# Editing a nanobody against a tetratricopeptide repeat protein

The target is a tetratricopeptide repeat protein: MNIDAFRQMVAKNPKGFLGRYGLGNKILQENGSVEEAVEHLTVATQLDPTHVASHLALGRALIQLGRHADAKPVLTAGIDAVLSGRSNGGKDLVPDMQELLRSLG

The starting nanobody, numbered sequentially: EVQLLESGGGEVQPGGSLRLSCAASGFDLRLYSMSWYRQAPGKQREWVSTIRISGSTKYAESVKGRFTISRDNAKNTLYLQMSSLRAEDTAVYYCARDLFVSGVPSPDDADVWGQGTLVTVKP

The predicted pose of the binder on its target:
């Protein structure tokens, strides 16, 4: 699915998790606007706070923009979702998110 | 622009060693899981090894104990140290940036690819 298809999904359903997550990731894959990707991934993490991969993607994108203070709570929330048992997966992403947090100080 | 550039391939006798390098530009290699894949003539591209953001490493069963993945964050470069090479290791080796990996990586997990470097192990 290309960027245009994801944009149509978001236009049809702006509160759809899959459209927002898919669009944000596809923008990053194609080296598009990281700022735009952050907008969609932020909505995705709000729509499903227990989806761990979207928290990693958002946190990583925020670090890329130099927005370290914004990245910390996003990464922490993803880790907490796993450790509290609220997530449906993402356990193997916890060490990755912990390393990113460590690198931020 | 985001690029991966492999080097270090060549011809080697069975039992020999090679070190592959993958220079990354346009992104910080530390922010991603990074993998090596390979494609033998007439075969599908297959996963070889991954180093995760955390530094954790994983290997395909066929290369375990013979290959070592590593990275040098200061040089923004990924490596594959290959030893005890066999004829079946002959392939084009690709460096890849993984967007998201859960479980065993596959080519569908990668969003950026290098052009590949050929490794030939003589029969």
């Amino acid at each position: 699915m290309n960027i245009d298809a994801f944009r149509q999904m978001v236009a049809k359903n702006p509160k759809g998790f899959l459209g927002r997550y898919g669009l944000g990731n596809k923008i990053l894959q194609e080296n598009g606007s990281v700022e735009e990707a952050v907008e969609h991934l932020t909505v995705a993490t709000q729509l499903d706070p227990t989806h761990v991969a979207s928290h990693l993607a958002l946190g990583r994108a925020l670090i890329q923009l130099g927005r370290h203070a914004d990245a910390k709570p996003v990464l922490t929330a993803g880790i907490d979702a796993v450790l509290s048992g609220r997530s449906n997966g993402g356990k193997d992403l916890v060490p990755d998110m912990q390393e990113l947090l460590r690198s931020l100080g | 622009e985001v690029q991966l550039l492999e080097s270090g391939g060549g011809e080697v006798q069975p039992g020999g060693s090679l070190r592959l390098s993958c220079a990354a530009s346009g992104f910080d290699l530390r922010l991603y899981s990074m993998s090596w894949y390979r494609q033998a003539p007439g075969k599908q591209r297959e996963w070889v090894s991954t180093i995760r953001i955390s530094g954790s490493t994983k290997y395909a069963e066929s290369v375990k104990g013979r290959f070592t993945i590593s990275r040098d964050n200061a040089k923004n470069t990924l490596y594959l140290q290959m030893s005890s090479l066999r004829a079946e290791d002959t392939a084009v080796y690709y460096c890849a940036r993984d967007l998201f990996v859960s479980g065993v990586p596959s080519p569908d997990d990668a969003d950026v690819w290098g052009q590949g470097t050929l490794v030939t192990v003589k029969p």

All structures and binding effects here are computed predictions, not measurements.

## 1. L31F and I53V

In CDR1, L31 lies against target R60 and I63, with a backbone hydrogen bond to R60. In CDR2, I53 touches target D96, E99 and L100, its backbone bonding to D96. With L31F and I53V, predicted affinity falls sharply from the starting design, our first reference. No reliable pose emerges, so contacts cannot explain the loss.

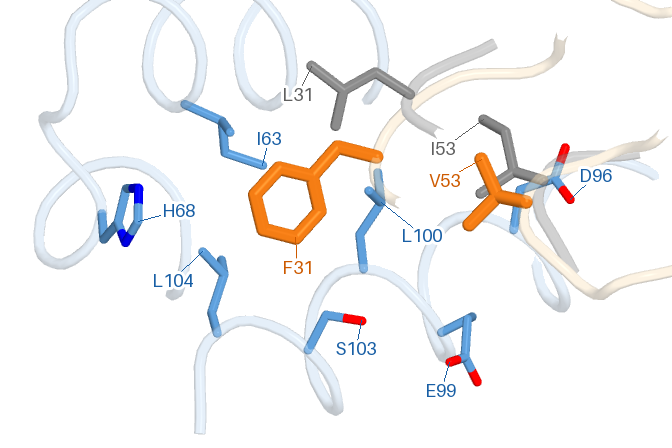
L31F and I53V near target I63, D96 and L100, with old side chains gray, new ones orange and target residues blue. The close-ups each come from a single predicted structure, whose polar contacts are dashed; some don't hold up in repeat predictions, and the text doesn't count them.

## 2. R52P and I53W

R52P replaces a CDR2 arginine that forms a salt bridge with target D96 and a hydrogen bond to the D92 backbone. I53W enlarges its neighbor beside target L100. The pair is expected to hurt badly. The binding mode becomes uncertain; lost charge, a constrained backbone or crowding could each contribute.

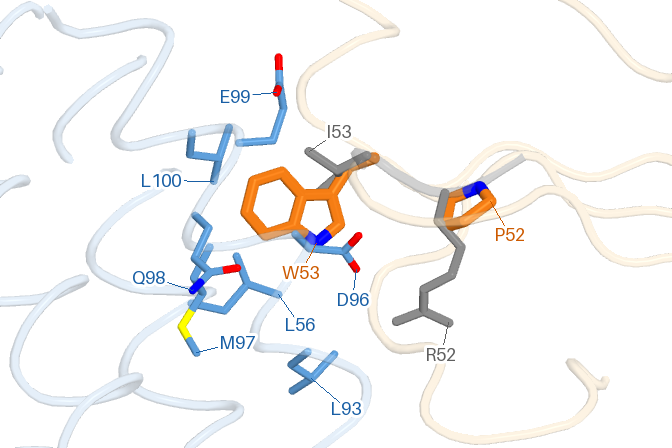
R52P and I53W overlaid on the reference pose, near target L93, D96 and L100.

## 3. L31W and D111Y

L31W changes the leucine against target R60 and I63, and D111Y a CDR3 aspartate resting on target Q29. This design is predicted to diminish binding greatly. It cannot be placed with confidence, and either ring might be too bulky.

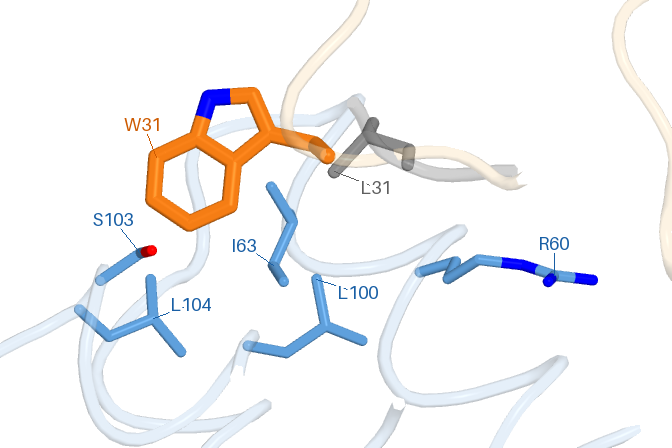
L31W beside target R60, I63 and L100.

## 4. S106T and D111N

Both edits are in CDR3, where S106 has no consistent target contact and D111 touches target Q29. Predicted affinity rises, and this design becomes the reference.

T106 still has no regular partner. N111 stays against Q29 and adds hydrogen bonds to the target's L28 backbone and N31. Elsewhere, binder Y32 gains a bond to target Q64 and binder R97 one to N31, while the backbone bonds from binder L31 to target R60 and binder G103 to target D92 disappear. Asparagine's amide can donate hydrogen bonds where aspartate's carboxylate cannot, a plausible advantage, though neither edit is tested alone.

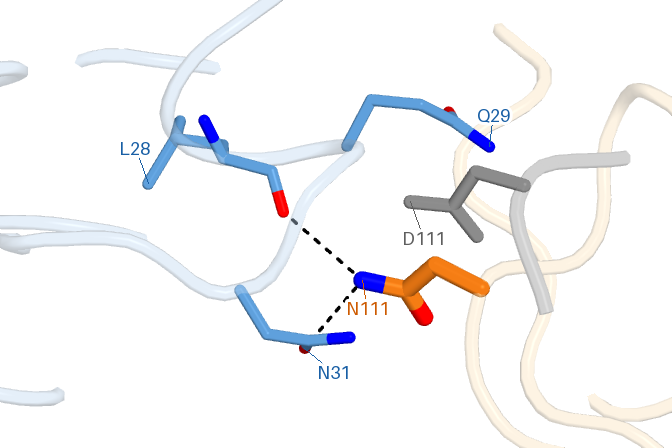
D111N beside target L28, Q29 and N31.

## 5. I53K and D109S

I53K alters the side chain against target D96, E99 and L100, while D109S changes a CDR3 residue without a lasting contact. Together they are expected to reduce affinity severely. No dependable pose results. Despite the nearby acids, lysine may be a poor substitute for isoleucine's compact hydrophobic shape.

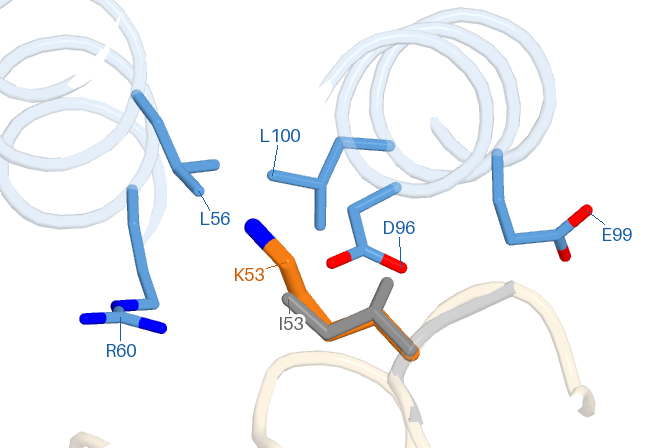
I53K overlaid on the reference pose, near target D96, E99 and L100.

## 6. R30M and R52L

R30, in CDR1, only grazes target L100, whereas R52 pairs with target D96. When both become hydrophobic, predicted affinity falls steeply. The complex is too uncertain to interpret, but leucine cannot replace the salt bridge, which is one likely cost.

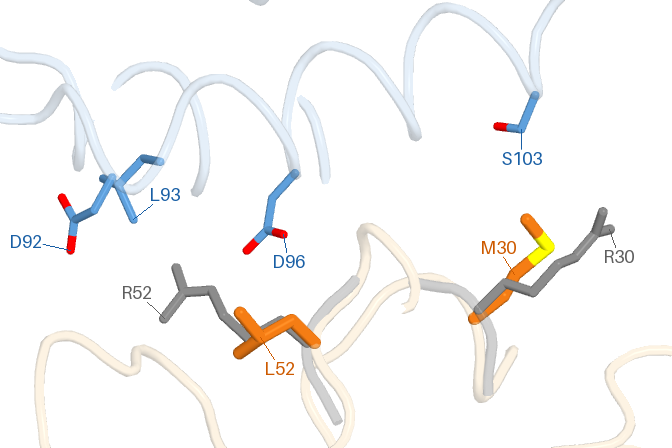
R30M and R52L with target D92, D96 and S103.

## 7. R97Q and N111E

In CDR3, R97 and N111 both hydrogen-bond to target N31, and N111 also engages L28 and Q29. These edits are expected to hurt considerably. Q97 loses its hold, and E111 retains only the packing against Q29. Binder F100 picks up target N25, apparently too little to offset the dismantled hydrogen bonds.

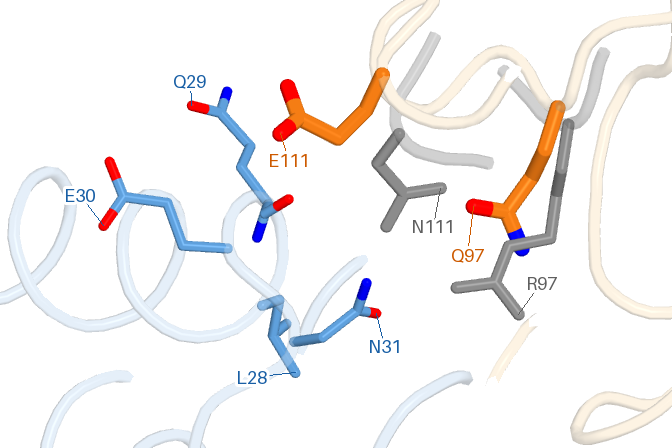
R97Q and N111E near target L28, Q29 and N31.

## 8. L31F and R52N

The reference has L31 against target R60 and I63, and R52 paired with target D96. L31F with R52N is predicted to diminish binding markedly. F31 keeps I63 but trades R60 for target L100 and S103. N52 hardly reaches D96, and binder R97 loses its bond to target N31, although N111 now packs there. The new packing probably cannot repay the lost polar contacts.

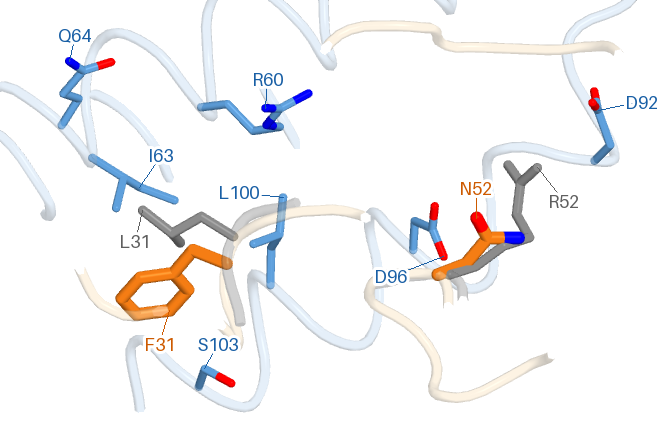
L31F and R52N with target R60, I63, D96 and L100.

## 9. L31Q and S54N

L31Q puts a polar side chain against target R60 and I63. S54N changes a CDR2 serine that touches target P95 and bonds through its backbone to D96. Predicted affinity falls far below the reference. Without a trustworthy pose the cause remains open, though I63 may need a hydrophobic partner.

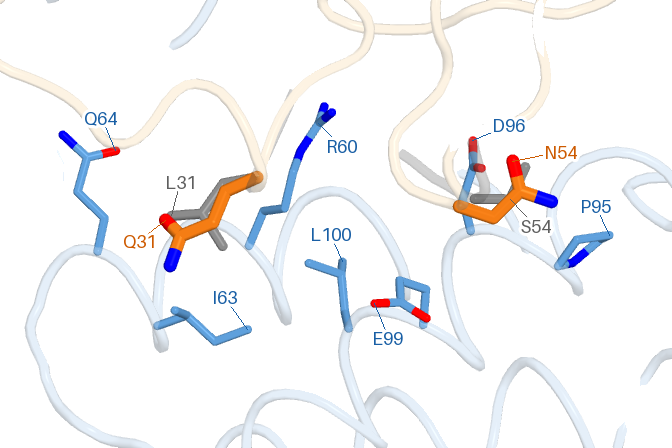
L31Q and S54N near target R60, I63, P95 and D96.

## 10. L31F and N111D

L31F again replaces the leucine on target R60 and I63, while N111D restores aspartate where asparagine bonds to target L28 and N31. The combination is expected to reduce affinity substantially. F31 once more leaves R60 for target L100 and S103. D111 keeps Q29 and its backbone bond to N31, but its side-chain bonds vanish, as does the bond from binder R97 to N31. Either edit could be responsible.

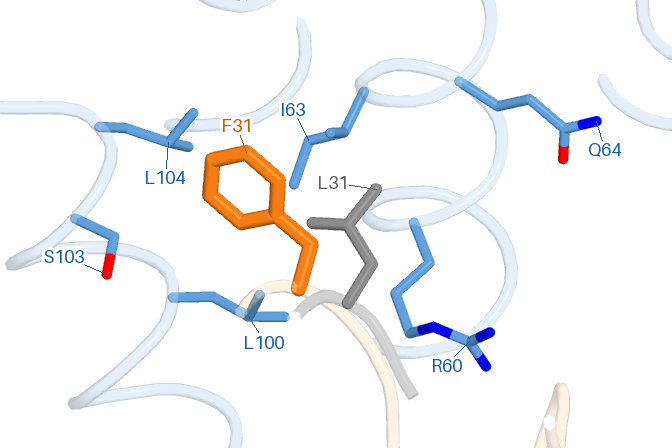
L31F among target R60, I63, L100 and S103.

## 11. Y32F and S54H

Y32, in CDR1, leans on target R60 and hydrogen-bonds to Q64, while S54 contacts target P95 and D96. Y32F with S54H is predicted to boost binding, and both pass into the new reference.

F32 gives up the hydrogen bond but packs against both R60 and Q64. H54 preserves serine's contacts and adds packing and a side-chain hydrogen bond to D96. Binder R52 gains a salt bridge to target D92, and the backbones of binder L31 and I53 bond again to R60 and D96, respectively. A closer fit of CDR2 to the acidic helix may explain the gain, although F32 could contribute too.

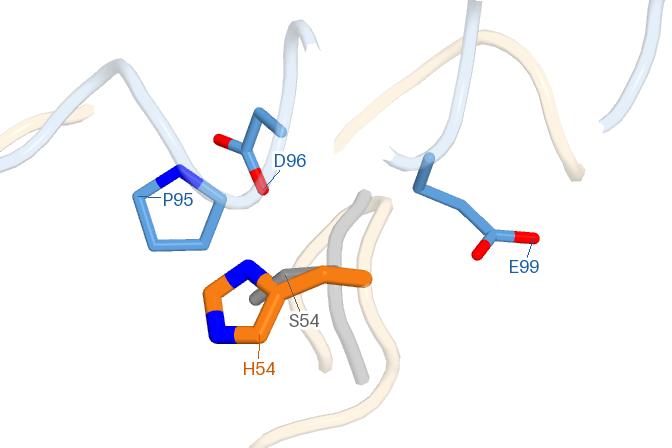
S54H beside target P95, D96 and E99.

## 12. F32Y and R52W

F32Y returns the hydroxyl to the ring against target R60 and Q64. R52W replaces the arginine now bridging target D92 and D96. Predicted affinity falls heavily. Y32 recovers its Q64 bond, but W52 merely rests on D96. Binder S102 gains a bond to D92, N111 trades one to target N31 for one to the Q29 backbone, and binder L99 loses target L28. The missing salt bridges seem the likeliest cause.

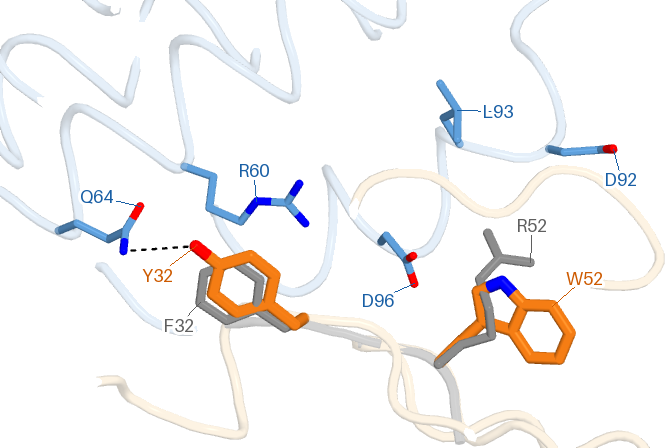
F32Y and R52W with target R60, Q64, D92 and D96.

## 13. V101A and N111D

V101A trims a CDR3 valine that brushes target L93, and N111D removes the amide bonded to target L28 and N31. This design is expected to hurt. A101 only skims target D92 and L93, and D111 keeps just Q29. Binder R52 also loses its D92 salt bridge, and F100 its packing against target A53 and L56. The result again fits a preference for asparagine at 111, without isolating it.

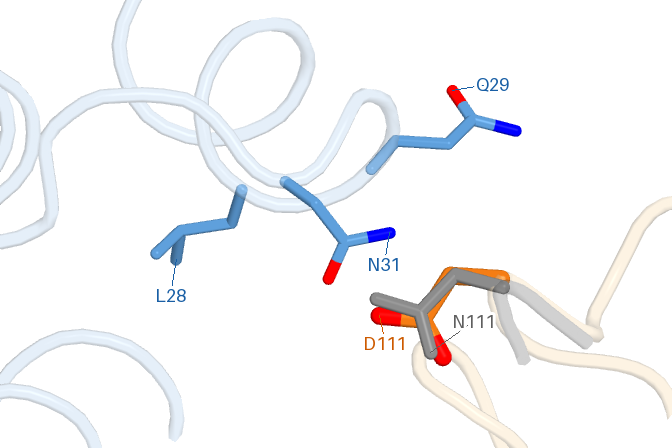
N111D beside target L28, Q29 and N31.

## 14. D98N and F100N

In CDR3, D98 makes no persistent target contact, while F100 sits against target A53 and L56. Changing both to asparagine is expected to enhance affinity, making this the reference.

N98 remains without a stable partner, and N100 exchanges the ring's packing for a hydrogen bond to target R60. A polar partner for that arginine may be worth more than the hydrophobic contact. Removing the charge at 98 could also matter indirectly.

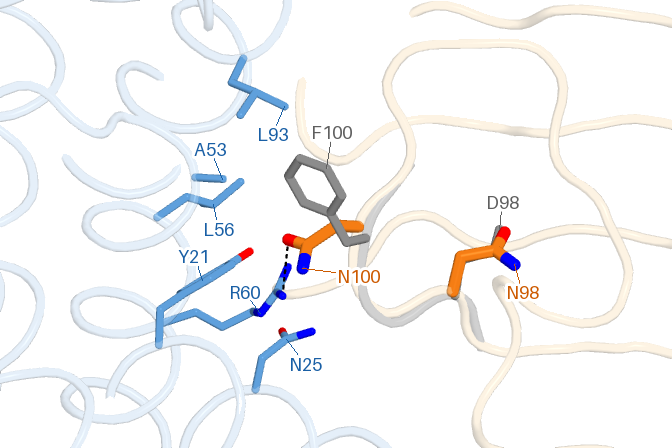
D98N and F100N near target A53, L56 and R60.

## 15. R52T and D108E

R52T shortens the residue paired with target D92 and D96, and D108E lengthens a CDR3 residue just within reach of target Q29. The edits are predicted to diminish binding. T52 scarcely meets D96, and E108 remains marginal at Q29, so the lost salt bridges probably go uncompensated.

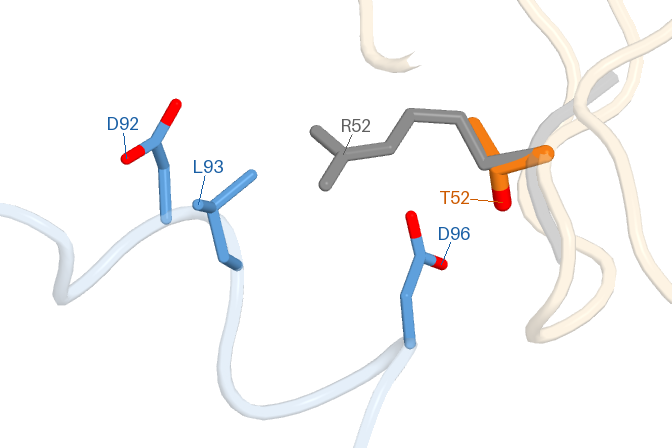
R52T beside target D92, L93 and D96.

## 16. H54F and V101A

H54 lies against target P95 and D96 and hydrogen-bonds to the latter, while V101 lightly touches target D92 and L93. With H54F and V101A, predicted affinity falls sharply. F54 keeps P95 and the backbone bond and reaches target E99, but loses the side-chain bond to D96. A101 has no regular contact, and binder R52 loses its D92 salt bridge as S102 gains a hydrogen bond there. Histidine's polarity may matter, but both designs containing V101A lose that bridge, so valine may also support the site.

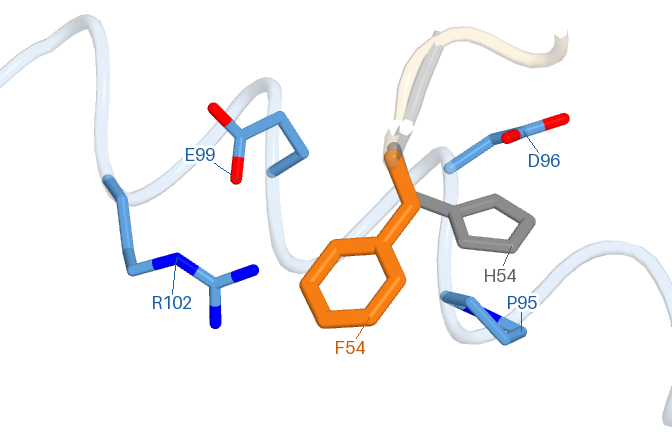
H54F beside target P95, D96 and E99.

## What the predictions favor

Design 14 is the best overall, carrying Y32F, S54H, D98N, F100N, S106T and D111N, with predicted affinity far above the start.

Its sequence: EVQLLESGGGEVQPGGSLRLSCAASGFDLRLFSMSWYRQAPGKQREWVSTIRIHGSTKYAESVKGRFTISRDNAKNTLYLQMSSLRAEDTAVYYCARNLNVSGVPTPDDANVWGQGTLVTVKP

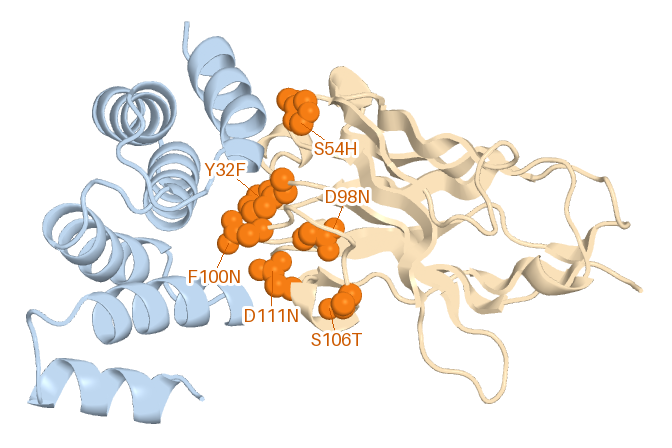
The final complex, with the target pale blue, the binder pale orange and side chains differing from the start as orange spheres.

At the target's acidic D92 and D96, the predictions favor a binder with arginine at 52 for salt bridges and histidine at 54 for hydrogen bonding. Between them, isoleucine at 53 packs toward target L100.

Around target R60, I63 and Q64, they favor leucine at binder position 31 and phenylalanine at 32, with the binder's L99 backbone and N100 hydrogen-bonding to R60. At target L28, Q29 and N31, they favor packing from L99 and hydrogen-bond donors: asparagine at 111 and arginine at 97.

Because edits come in pairs, these individual preferences are inferences. The predictions argue against replacing binder R52 or I53, putting an aromatic or glutamine at 31, placing an acid at 111, or combining a nonpolar ring at 54 with alanine at 101.